# Minibinder design against a Spirochaetales plasmid stabilization system protein

Target sequence: MAYEVKLLKRSRIDIDEICQYKSQFYPGTVDRFLDKLEKELNSIADNPFICPEYYGNKKYHRLLVQDYLVFYRIFETAKTVRVYRILNGKRDIPAILS

Starting binder: SIYLSPEELQKVKNLAAMLIEAGGSLDNPEFNTDDDAEPLRQLKELLDKSGELRRAFEEGNRMTKNGASKAAVYAKINEVLDLIEKVAQQ

Backbone model:
């Protein structure tokens, strides 16, 4: 049975900020990001253990979507994946997630 | 005397399990979301109603924080979930 993927409030804000940034570029840039994000989130709903643990804090797993890292946590009893942050991979991730 | 629909009861049970798996107290900011607000309130009411449930829940959180095995934590979670059902039926 697939996991429920829940985007926490901060990760939804992260998505909004990414989309605002991308909307200033080529037509369809936002749509391509959202389509790729949805596809990858569906993949971890099927098996959230396919993505590696984040070495900086192993309670998180990390999923790469274009230039962004999706940080999520797996709750097996509740069959829920909670997405905490979606951050540009070039940012200071340890300081942000600490 | 706290009535919970089957759907509400399942949400409270899922939240309690996640809190124990995370090793967090009821104030864990990880679970400070709009979707968690009502199940969290309901869980707090059940914990206030039953000292047995409250002690089991707190022990589960301590077990996770102290690095207990997954098997031990899941056994404690199941104990807590059974107590939630019992207390919700009173």
């Amino acid at each position: 049975m697939a996991y429920e993927v829940k985007l926490l409030k901060r990760s939804r804000i992260d998505i909004d900020e990414i989309c605002q940034y991308k909307s200033q570029f080529y037509p369809g840039t936002v749509d391509r990001f959202l389509d790729k994000l949805e596809k990858e989130l569906n993949s971890i709903a099927d098996n959230p253990f396919i993505c590696p643990e984040y070495y900086g804090n192993k309670k998180y797993h990390r999923l790469l979507v274009q230039d962004y890292l999706v940080f999520y946590r797996i709750f097996e009893t509740a069959k829920t994946v909670r997405v905490y942050r979606i951050l540009n991979g070039k940012r200071d991730i340890p300081a942000i997630l600490s | 005397s706290i009535y919970l629909s089957p759907e509400e009861l399942q949400k409270v049970k899922n939240l309690a399990a996640m809190l124990i798996e995370a090793g967090g107290s009821l104030d864990n900011p990880e679970f400070n979301t709009d979707d968690d607000a009502e199940p969290l309130r309901q869980l707090k009411e059940l914990l206030d109603k039953s000292g047995e449930l409250r002690r089991a829940f707190e022990e589960g959180n301590r077990m996770t924080k102290n690095g207990a095995s997954k098997a031990a934590v899941y056994a404690k979670i199941n104990e807590v979930l059974d107590l939630i059902e019992k207390v919700a039926q009173q």

All structures and binding outcomes here were predicted by computation, not measured.

## 1. E21M+F31W

Binder Glu21 had packed against target Phe75 and hydrogen-bonded to Thr77 and the Glu76–Thr77 backbone; binder Phe31 had rested on Phe75 and Arg82. Looking at E21M+F31W, the predicted binding verdict was unfavorable. The binder docked differently, with Met21 on target Arg85 and Leu97, and Trp31 on Leu8, Arg73 and Phe75. Methionine could not replace glutamate's hydrogen bonds, perhaps releasing an anchor.

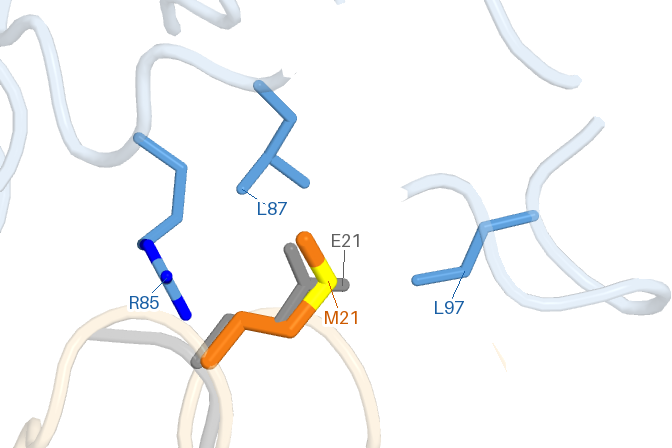
E21M near target Arg85, Leu87 and Leu97, with the old binder overlaid on the new pose (old side chain gray, new orange, target blue). Throughout, dashed lines are the polar contacts of just the one model drawn; the text counts only contacts that most of the models share.

## 2. M18K+D35N

Binder Met18, in helix 1, had lain against target Phe75, Ala78 and Thr80, and binder Asp35 against Lys6. With M18K+D35N, the modelled complex seemed far more loosely bound. No reliable pose emerged. Adding a positive charge and removing a negative one may have clashed with this lysine- and arginine-rich surface.

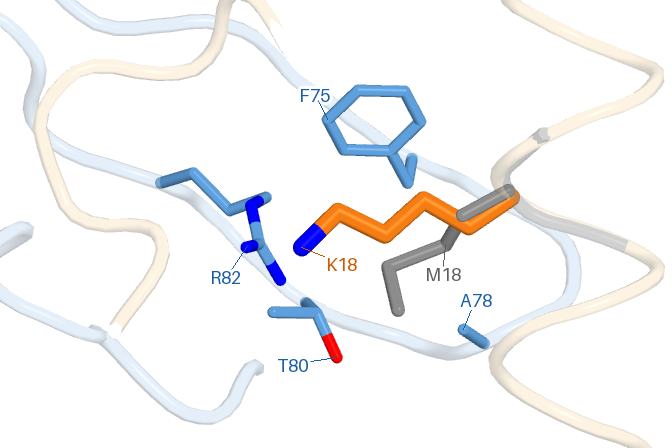
M18K overlaid on the earlier pose, with target Phe75, Ala78, Thr80 and Arg82.

## 3. M18E+E79Q

Binder Met18 had touched target Phe75, Ala78 and Thr80, while binder Glu79 had no lasting contact. The M18E+E79Q mutant was predicted to bind better and became the current lead. Glu18 kept that packing and added a hydrogen bond to Thr80 and a salt bridge to Arg82, the likely source of the gain. Gln79 stayed off the interface.

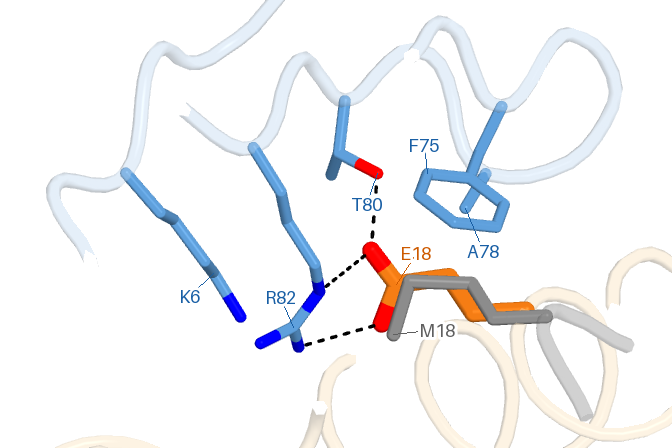
M18E with target Lys6, Phe75, Ala78, Thr80 and Arg82.

## 4. E30D+I77E

Binder Glu30, in a loop, had salt-bridged target Lys59 and Arg73 and hydrogen-bonded to Tyr84 and Arg82. Binder Ile77, in helix 4, had grazed target Thr77. Looking at E30D+I77E, the computed verdict was favorable, and both changes were carried forward. Asp30 packed on Leu8 and Tyr84 and kept its backbone bond to Arg82, while Glu77 hydrogen-bonded to Thr77. That new bond may have helped, but with Glu30's salt bridges and several other polar links gone, the contacts did not fully explain the gain.

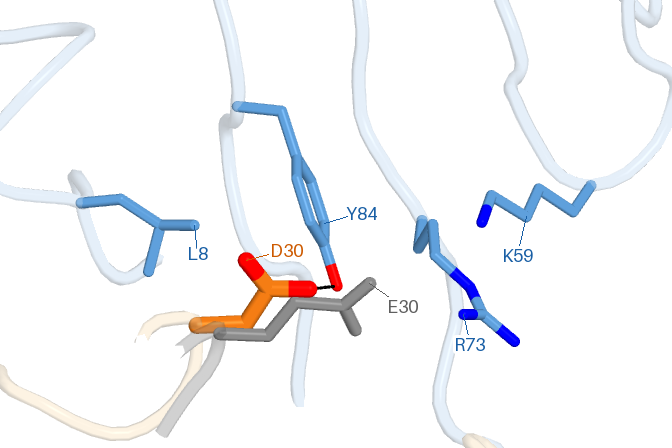
E30D with target Leu8, Lys59, Arg73 and Tyr84.

## 5. Y74K+E77R

Binder Tyr74 and Glu77 had hydrogen-bonded to target Glu76 and Thr77, respectively. With Y74K+E77R, the predicted complex seemed looser than the current lead's. Arg77 still bonded to Thr77, but Lys74 found no stable partner, and binder Glu21 left Phe75. Those losses, or the added positive charge, may have been responsible.

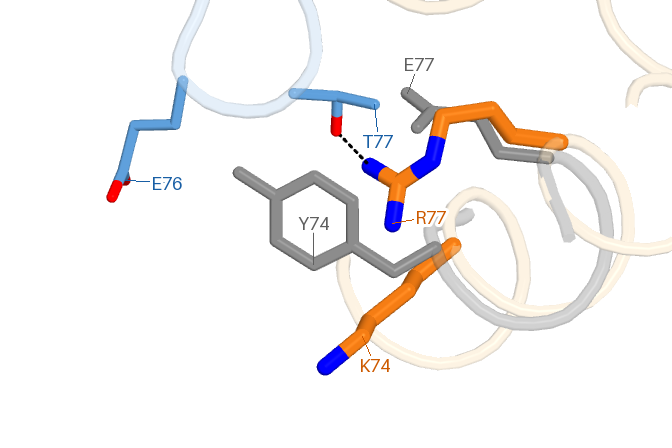
Y74K+E77R with target Glu76 and Thr77.

## 6. A22G+F31W

Binder Ala22 had rested on target Phe75, and binder Phe31 on Arg82. The A22G+F31W mutant was predicted to bind about as well as the current lead, which was kept. Gly22's backbone bonded to Arg73. Trp31 packed on Leu8 and Tyr84 and bonded to Arg82 through its backbone, taking over binder Asp30's contacts in what looked like an even trade.

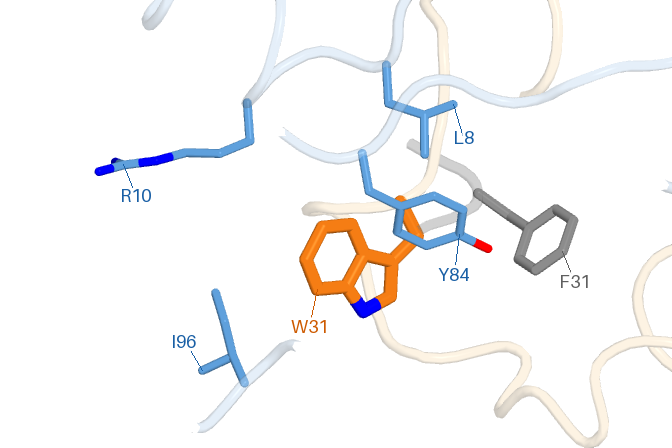
F31W with target Leu8, Arg10, Tyr84 and Ile96, the old binder overlaid on the new pose.

## 7. N14E+F31I

Binder Asn14 had touched target Ala78, and binder Phe31 had touched Arg82. Looking at N14E+F31I, the modelled verdict was unfavorable. The pose shifted: Glu14 packed on Thr80 and paired with Lys6, but sat near the like-charged Glu4. Ile31 only brushed the target, and binder Glu21 lost its bond to Thr77. Repulsion and poorer packing plausibly outweighed the new salt bridges.

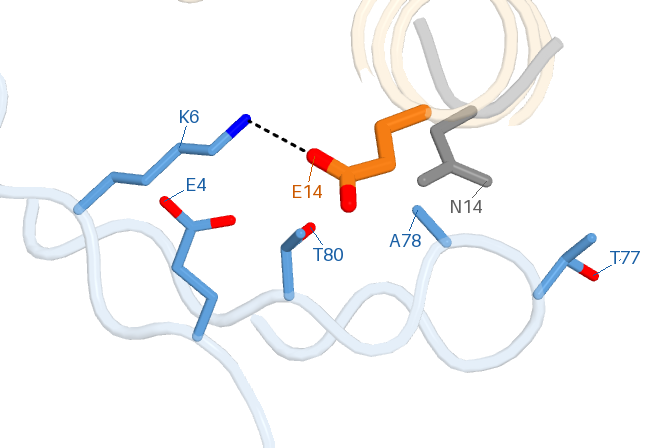
N14E with target Glu4, Lys6, Thr77, Ala78 and Thr80.

## 8. N14L+N32W

Binder Asn14 had packed against target Ala78, and binder Asn32 against Lys9. With N14L+N32W, the computed complex seemed just as tightly bound, and the current lead stayed. Leu14 kept the Ala78 contact, Trp32 scarcely reached Lys9, and neighboring loop residues exchanged partners. The extra hydrophobic bulk apparently found little to bury.

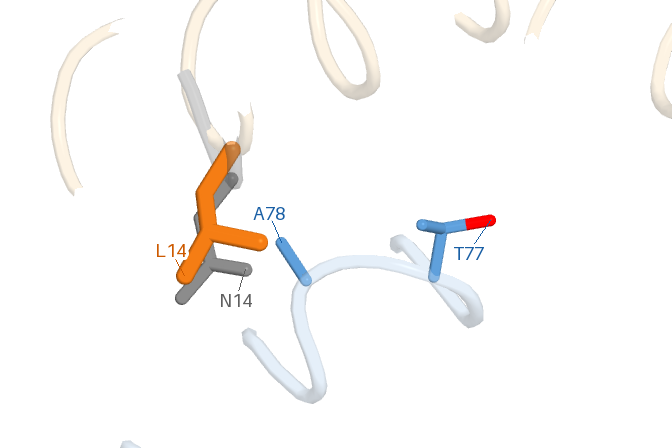
N14L with target Thr77 and Ala78.

## 9. E18W+F31I

Binder Glu18 had packed on target Phe75, Ala78 and Thr80 and bonded to Thr80 and Arg82; binder Phe31 had also leaned on Arg82. The E18W+F31I mutant was predicted to bind far worse. It had no dependable pose. Since F31I had still docked in mutant 7, suspicion fell on replacing Glu18's carboxylate with a bulky, neutral ring.

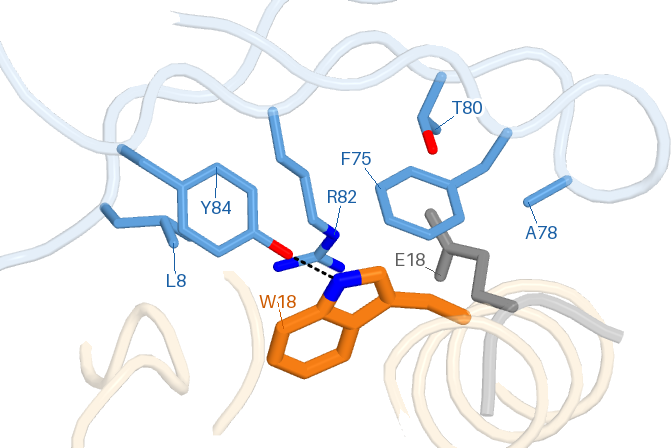
E18W with target Leu8, Phe75, Ala78, Thr80, Arg82 and Tyr84.

## 10. E77V+V87A

Binder Glu77 had hydrogen-bonded to target Thr77, and binder Val87 had no regular partner. Looking at E77V+V87A, the predicted verdict was neutral, and neither change was kept. Val77 only skimmed Thr77, Ala87 stayed clear, and binder Asn32 gained a backbone bond to Lys9. The Glu77 bond therefore seemed replaceable.

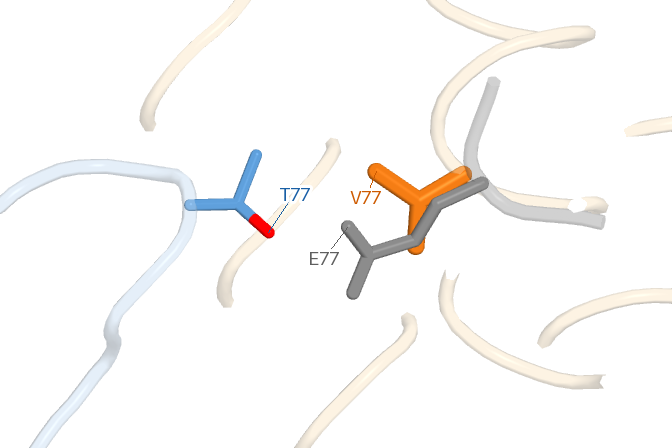
E77V with target Thr77.

## 11. D30F+K70L

Binder Asp30 had packed on target Leu8 and Tyr84, with a backbone bond to Arg82; binder Lys70 had lightly touched Glu76. With D30F+K70L, the modelled complex seemed much more loosely bound. The pose moved, Phe30 lost Tyr84 while keeping the other contacts, and both Leu70 and binder Tyr74 were out of touch with Glu76. A ring may have fitted the loop poorly, though neither change was tested alone.

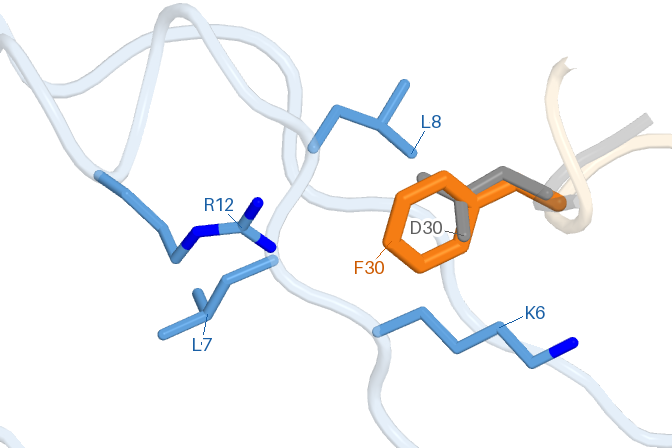
D30F with target Lys6, Leu7, Leu8 and Arg12, the old binder overlaid on the new pose.

## 12. G60A+Y74L

Binder Gly60, in helix 3, had no consistent target contact, while binder Tyr74 had bonded to Glu76. The G60A+Y74L mutant was expected to bind about equally, leaving the current lead in place. Ala60 stayed off the interface and Leu74 grazed Thr77. Binder Lys70 formed a salt bridge with Glu76, perhaps compensating for the missing tyrosine hydroxyl.

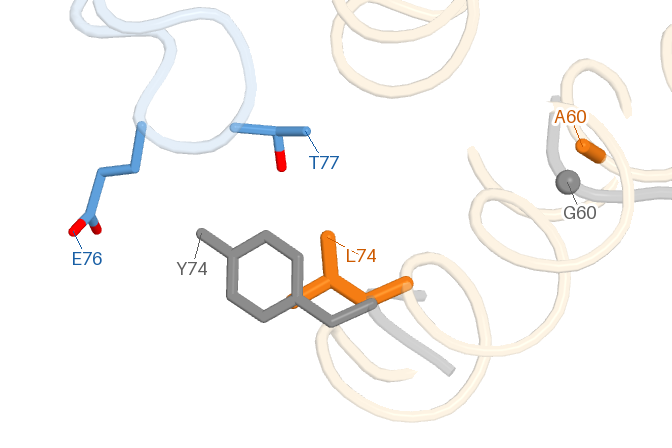
G60A+Y74L with target Glu76 and Thr77.

## 13. L26V+T33N

In the binder's loop, Leu26 had no persistent target contact and Thr33 had packed on target Leu8. Looking at L26V+T33N, the computed verdict was favorable, making this mutant the current lead. Val26 stayed clear, while Asn33 kept Leu8 and hydrogen-bonded to the backbone of Leu7 and Lys9. Binder Asn32 also bonded to Lys9, and Asp34 and Asp35 paired with Lys9 and Lys6, although Asp30 lost its Arg82 bond. An amide can both donate and accept hydrogen bonds, which probably helped fasten the loop to the target's backbone.

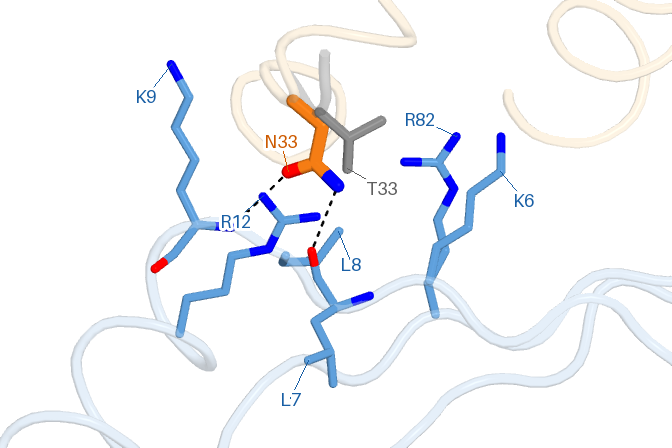
T33N with target Lys6, Leu7, Leu8, Lys9, Arg12 and Arg82.

## 14. E18D+E77Q

Binder Glu18 had packed on target Phe75 and Ala78 and bonded to Thr80 and Arg82; binder Glu77 had bonded to Thr77. With E18D+E77Q, the predicted complex seemed far looser. Both new residues kept those bonds, but Asp18 lost Ala78. Binder Glu21 lost its bonds to Arg73 and Thr77 and sat near the like-charged Glu76. The shorter aspartate may have pulled helix 1 out of position to reach its partners.

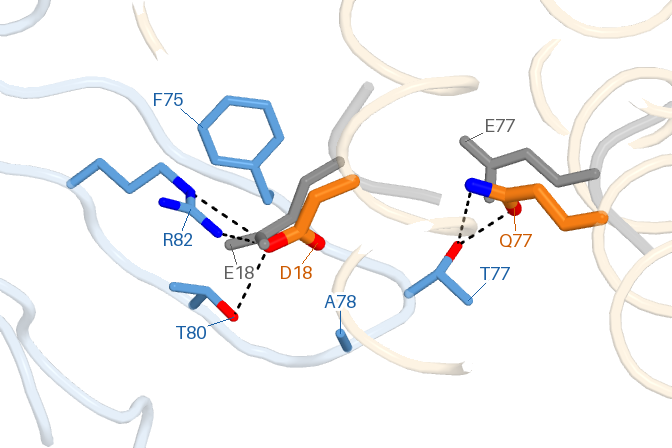
E18D+E77Q with target Phe75, Thr77, Ala78, Thr80 and Arg82.

## 15. Y74R+L81V

Binder Tyr74 had hydrogen-bonded to target Glu76, and binder Leu81 had brushed Thr77. The Y74R+L81V mutant was predicted to bind worse than the current lead. Arg74 made a salt bridge with Glu76, and Val81 lost contact. Binder Glu21's bonds to Arg73 and Thr77 vanished, as did Asp35's pairing with Lys6, probably costing more than the new bridge gave.

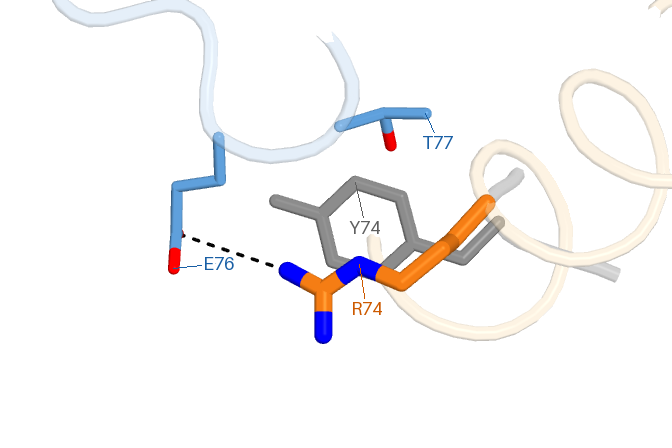
Y74R with target Glu76 and Thr77.

## 16. N14F+E18W

Binder Asn14 had rested on target Ala78, beside Glu18 and its bonds to target Thr80 and Arg82. Looking at N14F+E18W, the modelled verdict was strongly unfavorable. No credible pose was found. As in mutant 9, tryptophan removed the charge facing Arg82, and the two rings may also have crowded helix 1.

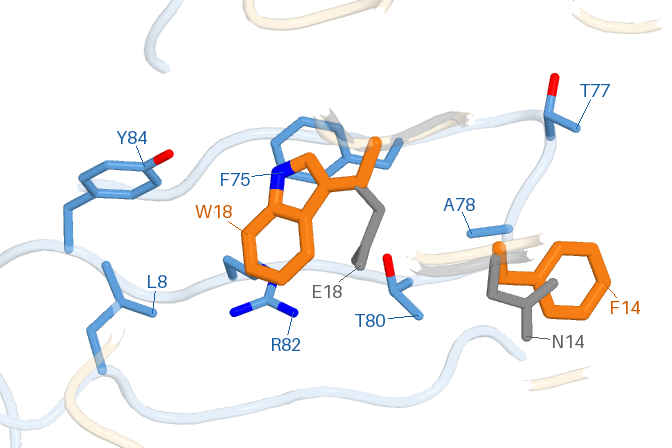
N14F+E18W overlaid on the earlier pose, with target Leu8, Phe75, Thr77, Ala78, Thr80, Arg82 and Tyr84.

## The final design and what the target wants

The best design was mutant 13, carrying M18E+L26V+E30D+T33N+I77E+E79Q. It had a confidently modelled interface and was predicted to bind far better than the starting binder.

Final binder: SIYLSPEELQKVKNLAAELIEAGGSVDNPDFNNDDDAEPLRQLKELLDKSGELRRAFEEGNRMTKNGASKAAVYAKENQVLDLIEKVAQQ

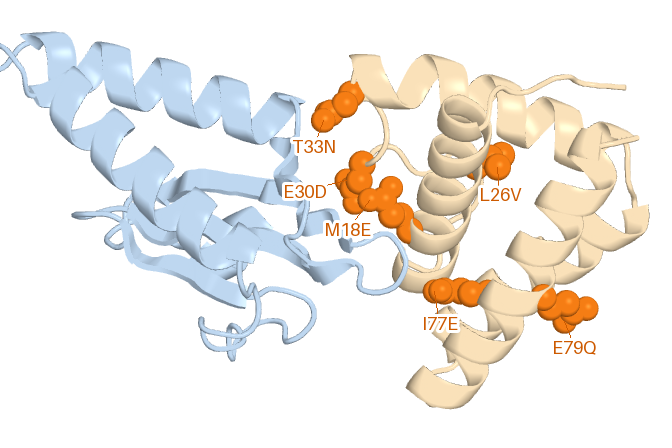
The final complex, with the target pale blue, the binder pale orange and the changed side chains as orange spheres.

Because changes came in pairs, preferences at single positions remained inferences. In helix 1, the predictions favored glutamate at binder position 18, long enough to pack on target Phe75 and Ala78 while bonding to Thr80 and Arg82. They also favored keeping Glu21, whose bond to target Thr77 was lost in several poorer mutants.

In the binder's loop and helix 2, they favored Asp30 against target Tyr84, an aromatic residue at 31 near Arg82, Asn33 against the Leu7–Lys9 backbone, and aspartates at 34–36 facing Lys9, Lys6 and Arg82. Helix 4 was more permissive: Tyr74 and Glu77 bonded to target Glu76 and Thr77, but mutants with leucine at 74 or valine at 77 fared about equally.

The predictions argued against lysine, tryptophan or aspartate at binder position 18, glutamate at 14, phenylalanine at 30, isoleucine at 31 and positive residues at 74. Overall, they favored acidic and amide side chains of the right length over added hydrophobic bulk.